The surface our binder covers has several parts: an aromatic stretch near the target's N-terminus, a helix and a proline-containing loop midway along its chain, and arginine-bearing patches further on. The target is a DUF262 domain-containing protein from Gammaproteobacteria, and the binder is a helical minibinder of 86 residues. However believable they look, the structures and binding effects here are all computed, with none measured.

Here is the target: MIKSFSFDNDYEEDFEFSSEDAFSKITSYSISYNIATLIDLIQRQELELEPEFQRNFVWDKRTASLFIDSLLIGFPTPNLFFGRNSAREDFIVIDGLQRLKTIYFFVTEQFSNGNDFRLVGLDGRSWDGKSYKDLPLNLQRRLMNSMQNATIIDDIDFNPEIVHELFYRINTGGIPLTNQEVRNCVYTGSFNSVLHRLNTYPAWRDLLGSGPHIRLADIELILRIMALIDGYEDYRPPMSRFLSYYQSINRDEEMRENVQLFQQVCDLLVSELESDSFRSKGVIKRNLLETVFVALGICIKRGYNTFDVRDGVSKFSAIIEDNGRLRSATTSTAVVRERIDIALDVFRG

And here is the starting binder, our first baseline: MEELTDEELVELGEDLAFGEVEEVEEGFLLLEEASPQNSIENLRKVLRRLLEEGKYENAKVFFDVIVDQGLSRYFKEEYKEFKKKV

Folding the sequences together gives this model.
Amino acid sequence: MIKSFSFDNDYEEDFEFSSEDAFSKITSYSISYNIATLIDLIQRQELELEPEFQRNFVWDKRTASLFIDSLLIGFPTPNLFFGRNSAREDFIVIDGLQRLKTIYFFVTEQFSNGNDFRLVGLDGRSWDGKSYKDLPLNLQRRLMNSMQNATIIDDIDFNPEIVHELFYRINTGGIPLTNQEVRNCVYTGSFNSVLHRLNTYPAWRDLLGSGPHIRLADIELILRIMALIDGYEDYRPPMSRFLSYYQSINRDEEMRENVQLFQQVCDLLVSELESDSFRSKGVIKRNLLETVFVALGICIKRGYNTFDVRDGVSKFSAIIEDNGRLRSATTSTAVVRERIDIALDVFRG
Amino acid sequence: MEELTDEELVELGEDLAFGEVEEVEEGFLLLEEASPQNSIENLRKVLRRLLEEGKYENAKVFFDVIVDQGLSRYFKEEYKEFKKKV
Repeated sequence: MIKSFSFDNDYEEDFEFSSEDAFSKITSYSISYNIATLIDLIQRQELELEPEFQRNFVWDKRTASLFIDSLLIGFPTPNLFFGRNSAREDFIVIDGLQRLKTIYFFVTEQFSNGNDFRLVGLDGRSWDGKSYKDLPLNLQRRLMNSMQNATIIDDIDFNPEIVHELFYRINTGGIPLTNQEVRNCVYTGSFNSVLHRLNTYPAWRDLLGSGPHIRLADIELILRIMALIDGYEDYRPPMSRFLSYYQSINRDEEMRENVQLFQQVCDLLVSELESDSFRSKGVIKRNLLETVFVALGICIKRGYNTFDVRDGVSKFSAIIEDNGRLRSATTSTAVVRERIDIALDVFRG
Repeated sequence: MEELTDEELVELGEDLAFGEVEEVEEGFLLLEEASPQNSIENLRKVLRRLLEEGKYENAKVFFDVIVDQGLSRYFKEEYKEFKKKV
């Protein structure tokens, strides 16, 4: 007997290669930078080397040394790719991050513990074994004057899906960005700062039971909670589009009332529930936490304060346990609205 | 305070991905966190095993998270296999 599965969403468009209308008007231009200029852009924080997910220089010293050798001998190097945030007039690196890190750390000698970045594995080169400051002046100048060609993809803050497509097409050896990492780069501003601050709120960390997520999954959960409290009735899949819209329209807002509500619900949950109420075997139950949090936030916002949190969570959990579709569905389906409606009924009595 | 190794995080992520449906998303996120350089390949291996073993509800959660994370471009072949099986 074949068991049929009922699936709420058809992701066919998301998995097909036919998003042509969104990308038919990509604007780009080329610039040649000398290395001195690239270092200046990095030092001014106008060219970001470290999106939150990319934390380490991953080239070994031999690979990095070969790249510096290429610059010194004038060997061709691959094009760099930057995305420009037009509102902030700054750049993210789409491709070439390790090359840029190599240039920066070699020239500025900014290693902790006093170790020099010395070239290795360049048998036959007069610069083998040397740090930047040990190079003769003419080679220092040759390196600083070396040209790097870059393609700039303009206005990435107008259509963040362009960033995902650029990484997919261009940066095949790099680490792809998640949607929240893209929002973090594209929708900079007061609200993004608020999301990062809320992520450090002690009661919030207690609910999650873990340290900050390097891929910003915890910050994304904050954004989901805030967006659903404000507008779950208008939610339509996919969740990524809903969240990007919400963050973009509130980009420059301090969100003071939303922050106070978020902190109030955090404190309420910590005070009324066991420390592991939203965890199983040390692992967070994201759908349960999100839905309860959103329902309580909505109740408080509407002035309903006579609920019993422990009893409500227990009743809601039982309802969800009896319904596999509600338990198994994720954020990309209309089930999100249904779960919230059920939770609201439970907490209102 | 003790941190799990990257290999231990991958194993935990795999165990969660094959466990209860409500645990699958966290398994996904651990696989991403444990080895960002290899995250796509680690996720692909787990997803293919889910499909081979008939864990279609768990696989559906993977696809939901893939879409919400903006990663669908990397899993087109796996999605085609999923649609054939369901």

We begin with p.Gln37Glu/p.Asp68Tyr. The binder's Gln37, in a loop, only grazes target Ile175, while its Asp68, in helix 4, has a backbone hydrogen bond to target Asn179. With these replacements, the modelled complex seems more tightly bound, and both enter the baseline. Glu37 settles against Ile175. Tyr68 keeps the backbone bond, hydrogen-bonds to target Glu220 and lies against target Met239 and Thr331. Added packing probably helps, though either site could be responsible.

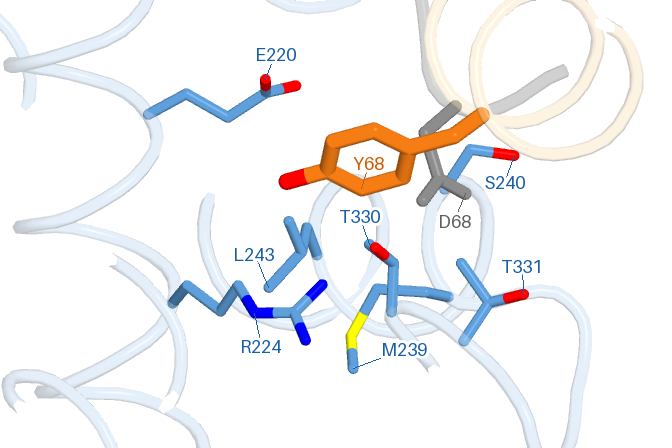
Here is p.Asp68Tyr, old side chain gray and new one orange, with target residues including Glu220, Met239 and Thr331 in blue. In every panel, a dashed line is a polar contact in that particular model; only those that persist from model to model count as bonds in the text.

Next comes p.Glu33Asp/p.Tyr68Asp. Binder Glu33, in helix 2, rests on target His213 and Ile214, and Tyr68 has the contacts we just met. Predicted binding deteriorates sharply versus the baseline. Asp33 hydrogen-bonds to His213 but misses Ile214, and Asp68 stays beside target Met239 and Thr331 but loses Glu220. The shorter side chains may cover too little surface.

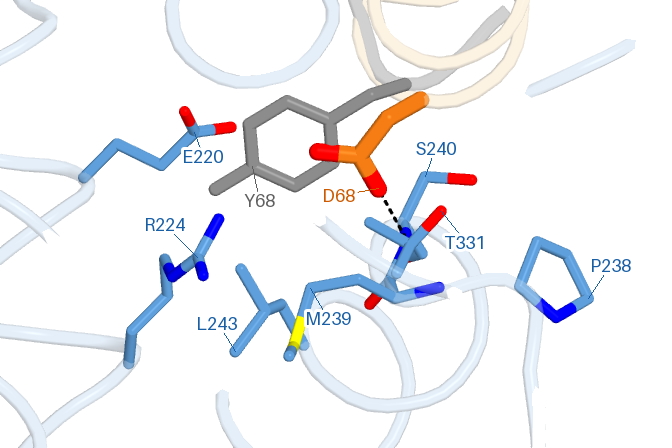
This is p.Tyr68Asp beside target Glu220, Met239 and Thr331.

The mutant p.Glu33Tyr/p.Tyr68Asp starts from those same contacts. The binder bearing it is predicted to engage the target less tightly than the baseline does. Tyr33 touches only target Ile214, and Asp68 retains just its backbone bond. This setback is milder than the previous one, so tyrosine seems to suit position 33 better than aspartate, perhaps because it still reaches Ile214.

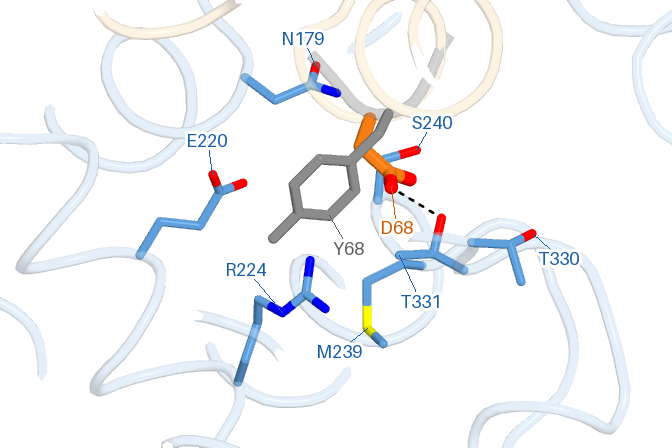
Here p.Tyr68Asp appears with target Asn179, Glu220 and Met239.

Now take p.Leu29Ser/p.Phe75Val. Binder Leu29, in helix 2, lies against target Ala217 and Arg286 and has a backbone bond to His213; binder Phe75, in helix 5, just brushes target Phe15. Introduced into this binder, the pair severely impairs predicted binding. No reliable bound arrangement emerges, so we have no new contacts to read. Both replacements remove hydrophobic bulk, which might support the interface or the binder's own fold.

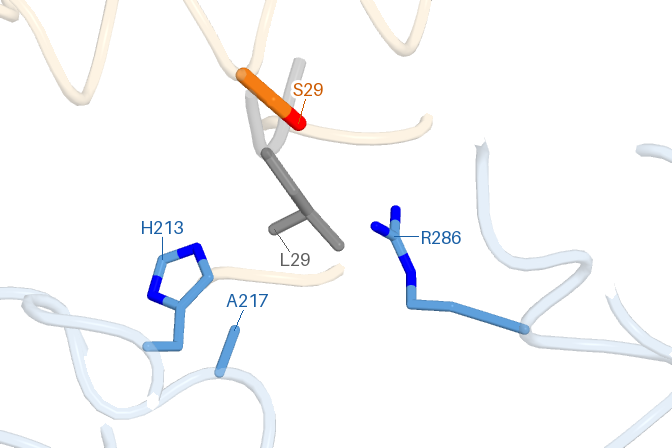
We see p.Leu29Ser with target His213, Ala217 and Arg286.

In p.Arg73Tyr/p.Val86Phe, the outgoing helix 5 arginine forms salt bridges with target Glu161 and Glu165 and leans on His164 and Tyr168. The binder's terminal valine touches target Phe7. Computed binding after these replacements is much weaker. Tyr73 meets target Phe17, His164 and Tyr168 and hydrogen-bonds to Glu165, while Phe86 shifts to target Ile2 and Phe5. A neutral ring cannot balance the two acids, which is a plausible cause, although the terminal change may contribute.

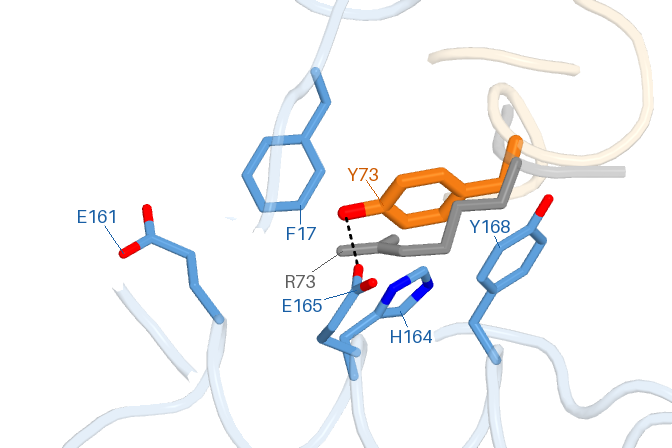
This view places p.Arg73Tyr among target Phe17, Glu161, Glu165 and Tyr168.

Consider p.Phe63Tyr/p.Gly70Phe. Binder Phe63, in helix 4, sits against target Tyr11 and Phe15, and Gly70, in the binder's following loop, makes a backbone hydrogen bond to target His164. With this pair, the modelled complex seems far more loosely bound. The binder cannot be placed with confidence. The added hydroxyl may lack a partner, or a rigid ring may crowd the turn.

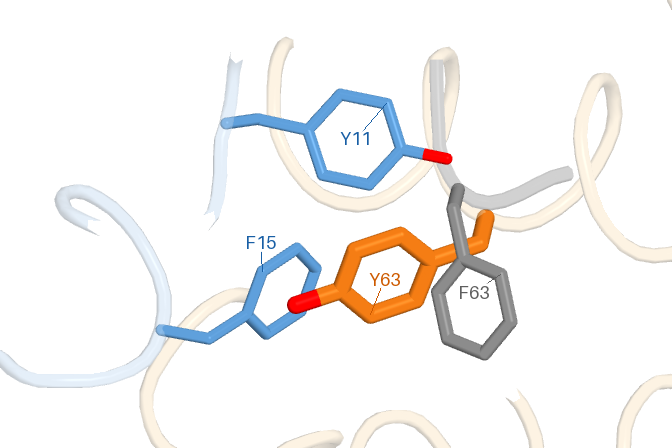
Overlaid on the baseline pose, p.Phe63Tyr appears with target Tyr11 and Phe15.

The mutant p.Glu57Asp/p.Phe63Asp replaces that same phenylalanine, along with helix 4's Glu57, which has no lasting target contact. Predicted binding holds roughly steady versus the baseline. Neither aspartate finds a stable partner, and binder Ile66 and Val67 lose some packing too. The contacts do not explain this tolerance, but the ring at position 63 appears dispensable.

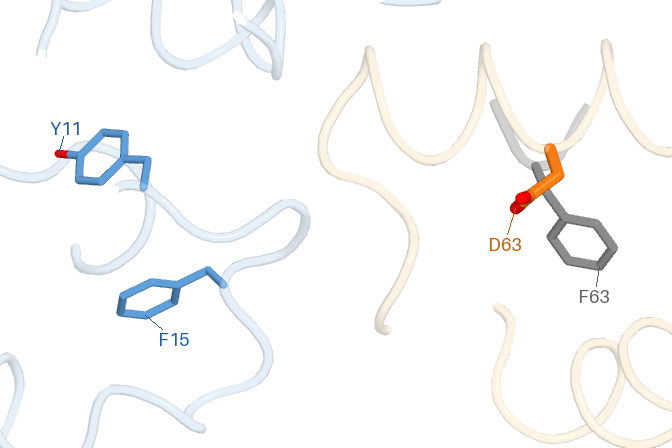
Here is p.Phe63Asp with target Tyr11 and Phe15.

On to p.Gln69Leu/p.Leu71Trp, flanking the glycine. Binder Gln69 touches target Thr178 and pairs backbones with Asn179, while binder Leu71 hardly reaches target Pro176 and Leu177. This mutant is expected to engage the target less tightly than the baseline does. Leu69 preserves the glutamine's contacts, and Trp71 covers Pro176 and Thr178 and hydrogen-bonds to the Leu177 backbone. Elsewhere, however, contacts with target Lys281, Val283 and Ile284 drop away, so the local gain may nudge the binder out of position.

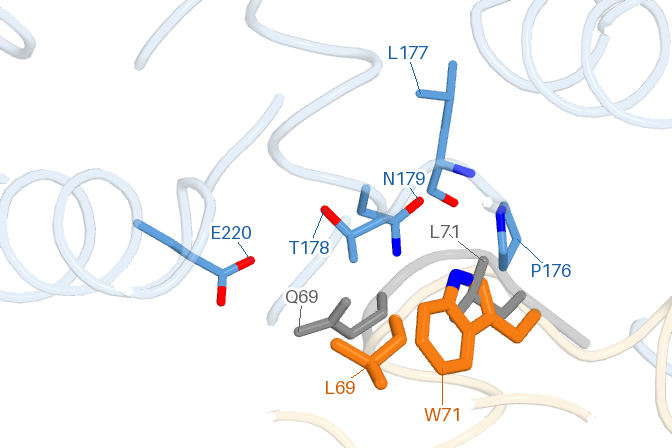
We see p.Gln69Leu/p.Leu71Trp along target Pro176, Leu177, Thr178 and Asn179.

Then we have p.Glu22Leu/p.Phe63Tyr. Binder Glu22, in helix 2, forms a salt bridge with target Arg327, and Phe63 again starts against target Tyr11 and Phe15. Introduced together, these replacements greatly impair computed binding, and no trustworthy placement results. Leucine cannot keep the salt bridge. Tyr63 has also now accompanied two large losses, which makes it suspect without isolating it.

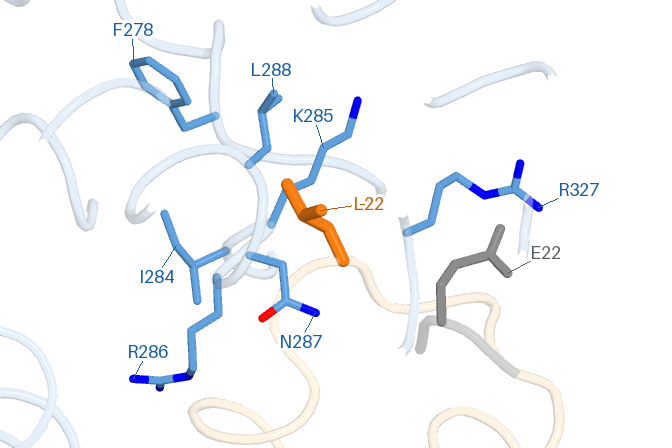
On the baseline pose, p.Glu22Leu is drawn with target Ile284, Arg286 and Arg327.

With p.Gly70Leu/p.Tyr79Trp, we change the glycine bonded to target His164 and a helix 5 tyrosine that contacts target Tyr11 and Phe15 and hydrogen-bonds to Glu12. Predicted binding afterward is far weaker. The binder's position is too uncertain to assign contacts. A branched, oily side chain might disturb the turn, or tryptophan might fit poorly where tyrosine offered a hydroxyl.

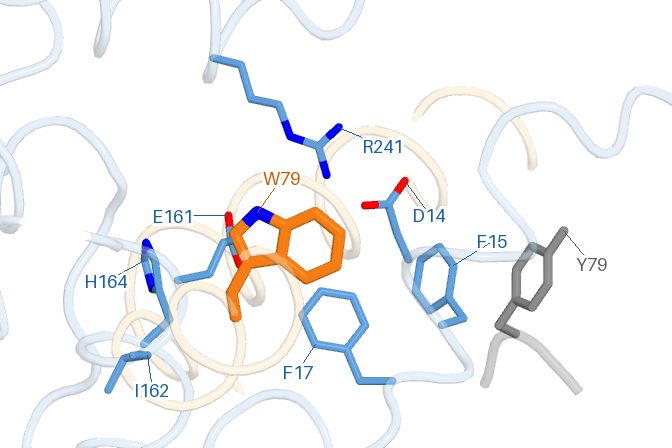
Superimposed on the baseline pose, p.Tyr79Trp appears with target Asp14, Phe15 and Phe17.

Now p.Ile40Tyr/p.Lys83Leu. Binder Ile40, in helix 3, rests on target Pro176, and Lys83, in helix 5, pairs its charge with target Glu12. With these changes, the modelled complex seems more loosely bound. Tyr40 adds hydrogen bonds to target Arg215 and the Pro176 backbone, and Leu83 finds target Phe7. But the salt bridge goes, and binder Tyr79 also releases Glu12, losses that may outweigh the gains.

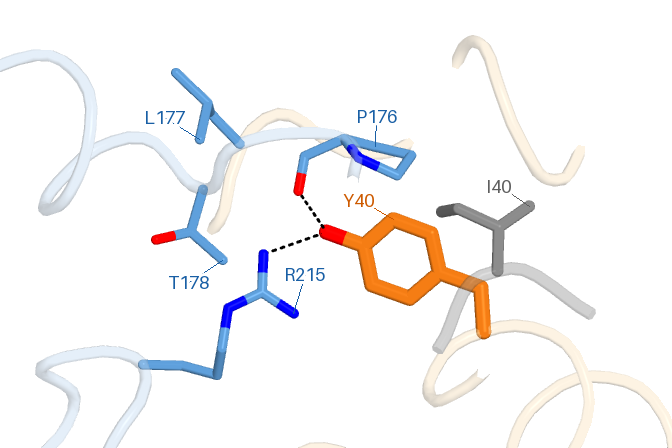
This is p.Ile40Tyr beside target Pro176 and Arg215.

Both replacements in p.Ser72Met/p.Phe82Arg fall in helix 5. Ser72 nestles against target Asp14 and Phe15, hydrogen-bonding to the Asp14 backbone, while Phe82 skims target Tyr11. Computed binding deteriorates steeply versus the baseline, with no dependable bound structure. Methionine is larger than serine and lacks its hydroxyl, and arginine puts charge at a hydrophobic position; either could be the trouble.

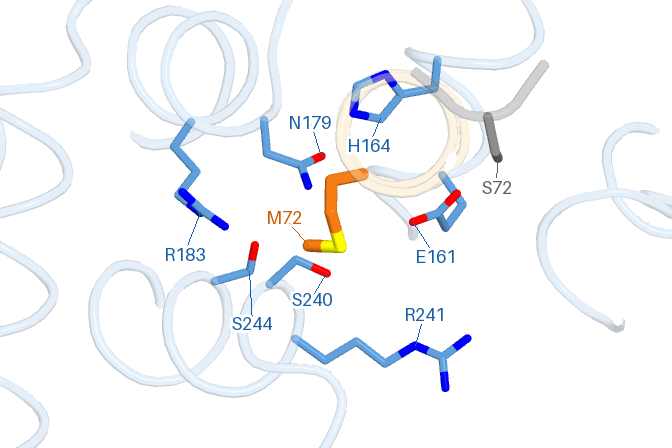
Laid onto the baseline pose, p.Ser72Met is shown with target Glu161, His164 and Asn179.

Next is p.Tyr68Asp/p.Leu71Phe. Recall that binder Tyr68 contacts target Glu220, Met239 and Thr331, whereas Leu71 only grazes the target's Pro176 loop. The binder bearing this pair is predicted to engage the target more tightly, and it becomes the baseline. Asp68 keeps only its backbone bond, but Phe71 lies against target Pro176 and Thr178, and binder Gln69 picks up a hydrogen bond to Glu220. Aromatic rings pack well against proline, and Asp68 accompanied two earlier losses, so Phe71 is the likelier contributor, though it is untested alone.

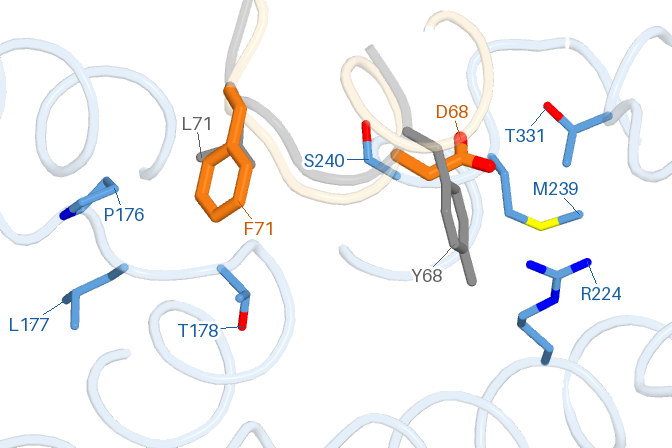
Here p.Tyr68Asp/p.Leu71Phe appears with target Pro176, Thr178, Met239 and Thr331.

The mutant p.Glu20His/p.Phe71Met replaces that ring on target Pro176 and Thr178, plus a loop glutamate that scarcely meets target Arg327. In this binder, the pair strongly impairs predicted binding. Neither new residue holds a steady target contact, and binder Glu33 leaves target Ile214. Flexible methionine may be a poor substitute for a flat ring.

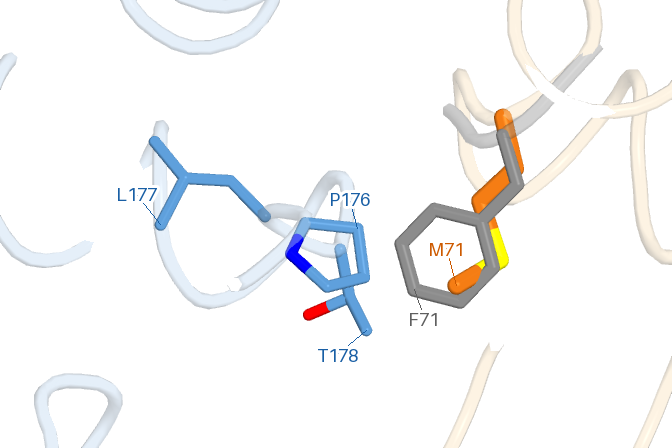
We see p.Phe71Met with target Pro176, Leu177 and Thr178.

In p.Glu26Asp/p.Ile40Ala, we shorten a helix 2 glutamate touching target Val283 and the isoleucine on target Pro176. Modelled binding after this is much weaker. Both new residues keep those partners, although binder Lys83 loses its salt bridge to target Glu12. The contacts hardly account for so large a drop; thinner packing is one possibility.

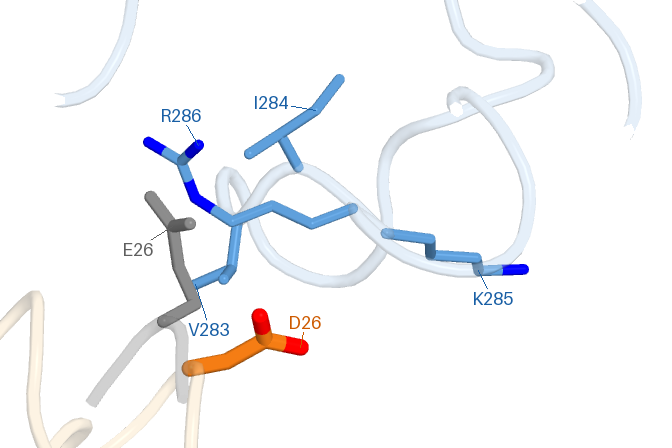
This view shows p.Glu26Asp with target Val283, Ile284 and Arg286.

Now consider p.Leu16Ile/p.Glu32Leu. Binder Leu16, in helix 1, sits on target Val283, and Glu32, in helix 2, lightly brushes target Thr178 and Arg215. With these replacements, the computed complex seems more tightly bound, so both join the baseline. Ile16 stays on Val283, and Leu32 makes a backbone hydrogen bond to Arg215. Helix 2 also gains contacts with target His213, Val283 and Ile284, suggesting that the pair seats the whole helix better.

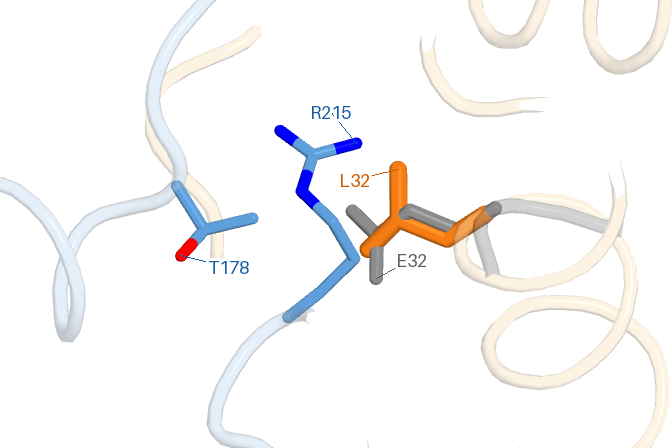
Here is p.Glu32Leu with target Thr178 and Arg215.

The mutant p.Gly70Gln/p.Phe82Tyr changes the glycine bonded to target His164 and a phenylalanine now resting on target Phe7. Predicted binding holds about steady versus the baseline, which we keep. Gln70 touches target Glu161 and hydrogen-bonds to His164 and Asn179, but Tyr82 has no lasting contact, and binder Glu25 loses target Arg224 and Arg286. Gains and losses may cancel. Position 70 can apparently accept a flexible, polar side chain.

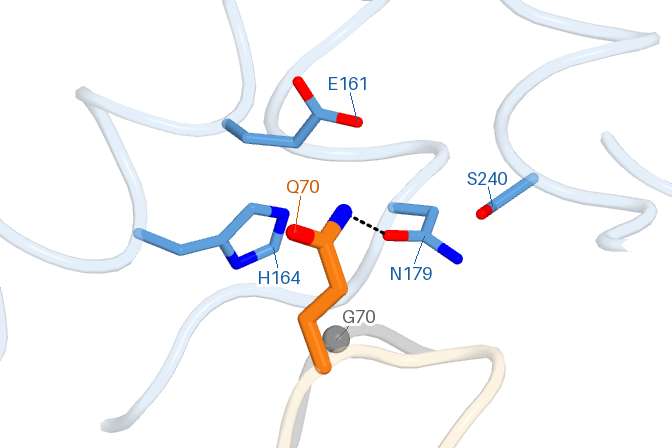
We see p.Gly70Gln among target Glu161, His164 and Asn179.

The best design overall therefore carries p.Leu16Ile/p.Glu32Leu/p.Gln37Glu/p.Leu71Phe, with position 68 back at aspartate, and it is predicted to bind far better than the start.

Its sequence is: MEELTDEELVELGEDIAFGEVEEVEEGFLLLLEASPENSIENLRKVLRRLLEEGKYENAKVFFDVIVDQGFSRYFKEEYKEFKKKV

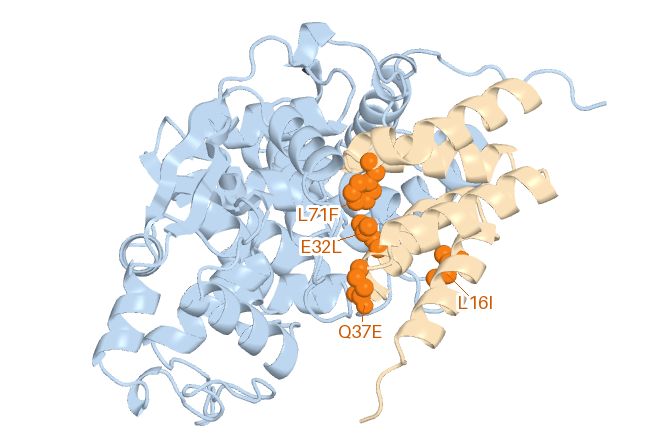
The whole final complex shows the target in pale blue, the binder in pale orange and side chains differing from the start as orange spheres.

So what does this target want? Since the replacements come in pairs, single-position lessons remain inferences. The predictions favor hydrophobic cover for target Pro176, with phenylalanine at binder position 71 and isoleucine at 40. They favor a positive Arg73 facing target Glu161 and Glu165, and a small, polar Ser72 and aromatic Tyr79 along the target's N-terminal stretch. In the binder's first two helices, they favor aliphatic residues at 16, 29 and 32, with glutamates at 22 and 26 facing target Arg327 and Arg286, and another at 33 reaching target Ile214.

They lean against shortening binder residues 26, 29, 33 or 40, and against tyrosine at 63, bulky hydrophobic residues at 70, and methionine or tryptophan at 71. Above all, they favor keeping the whole interface seated, because a new local contact often comes with losses elsewhere.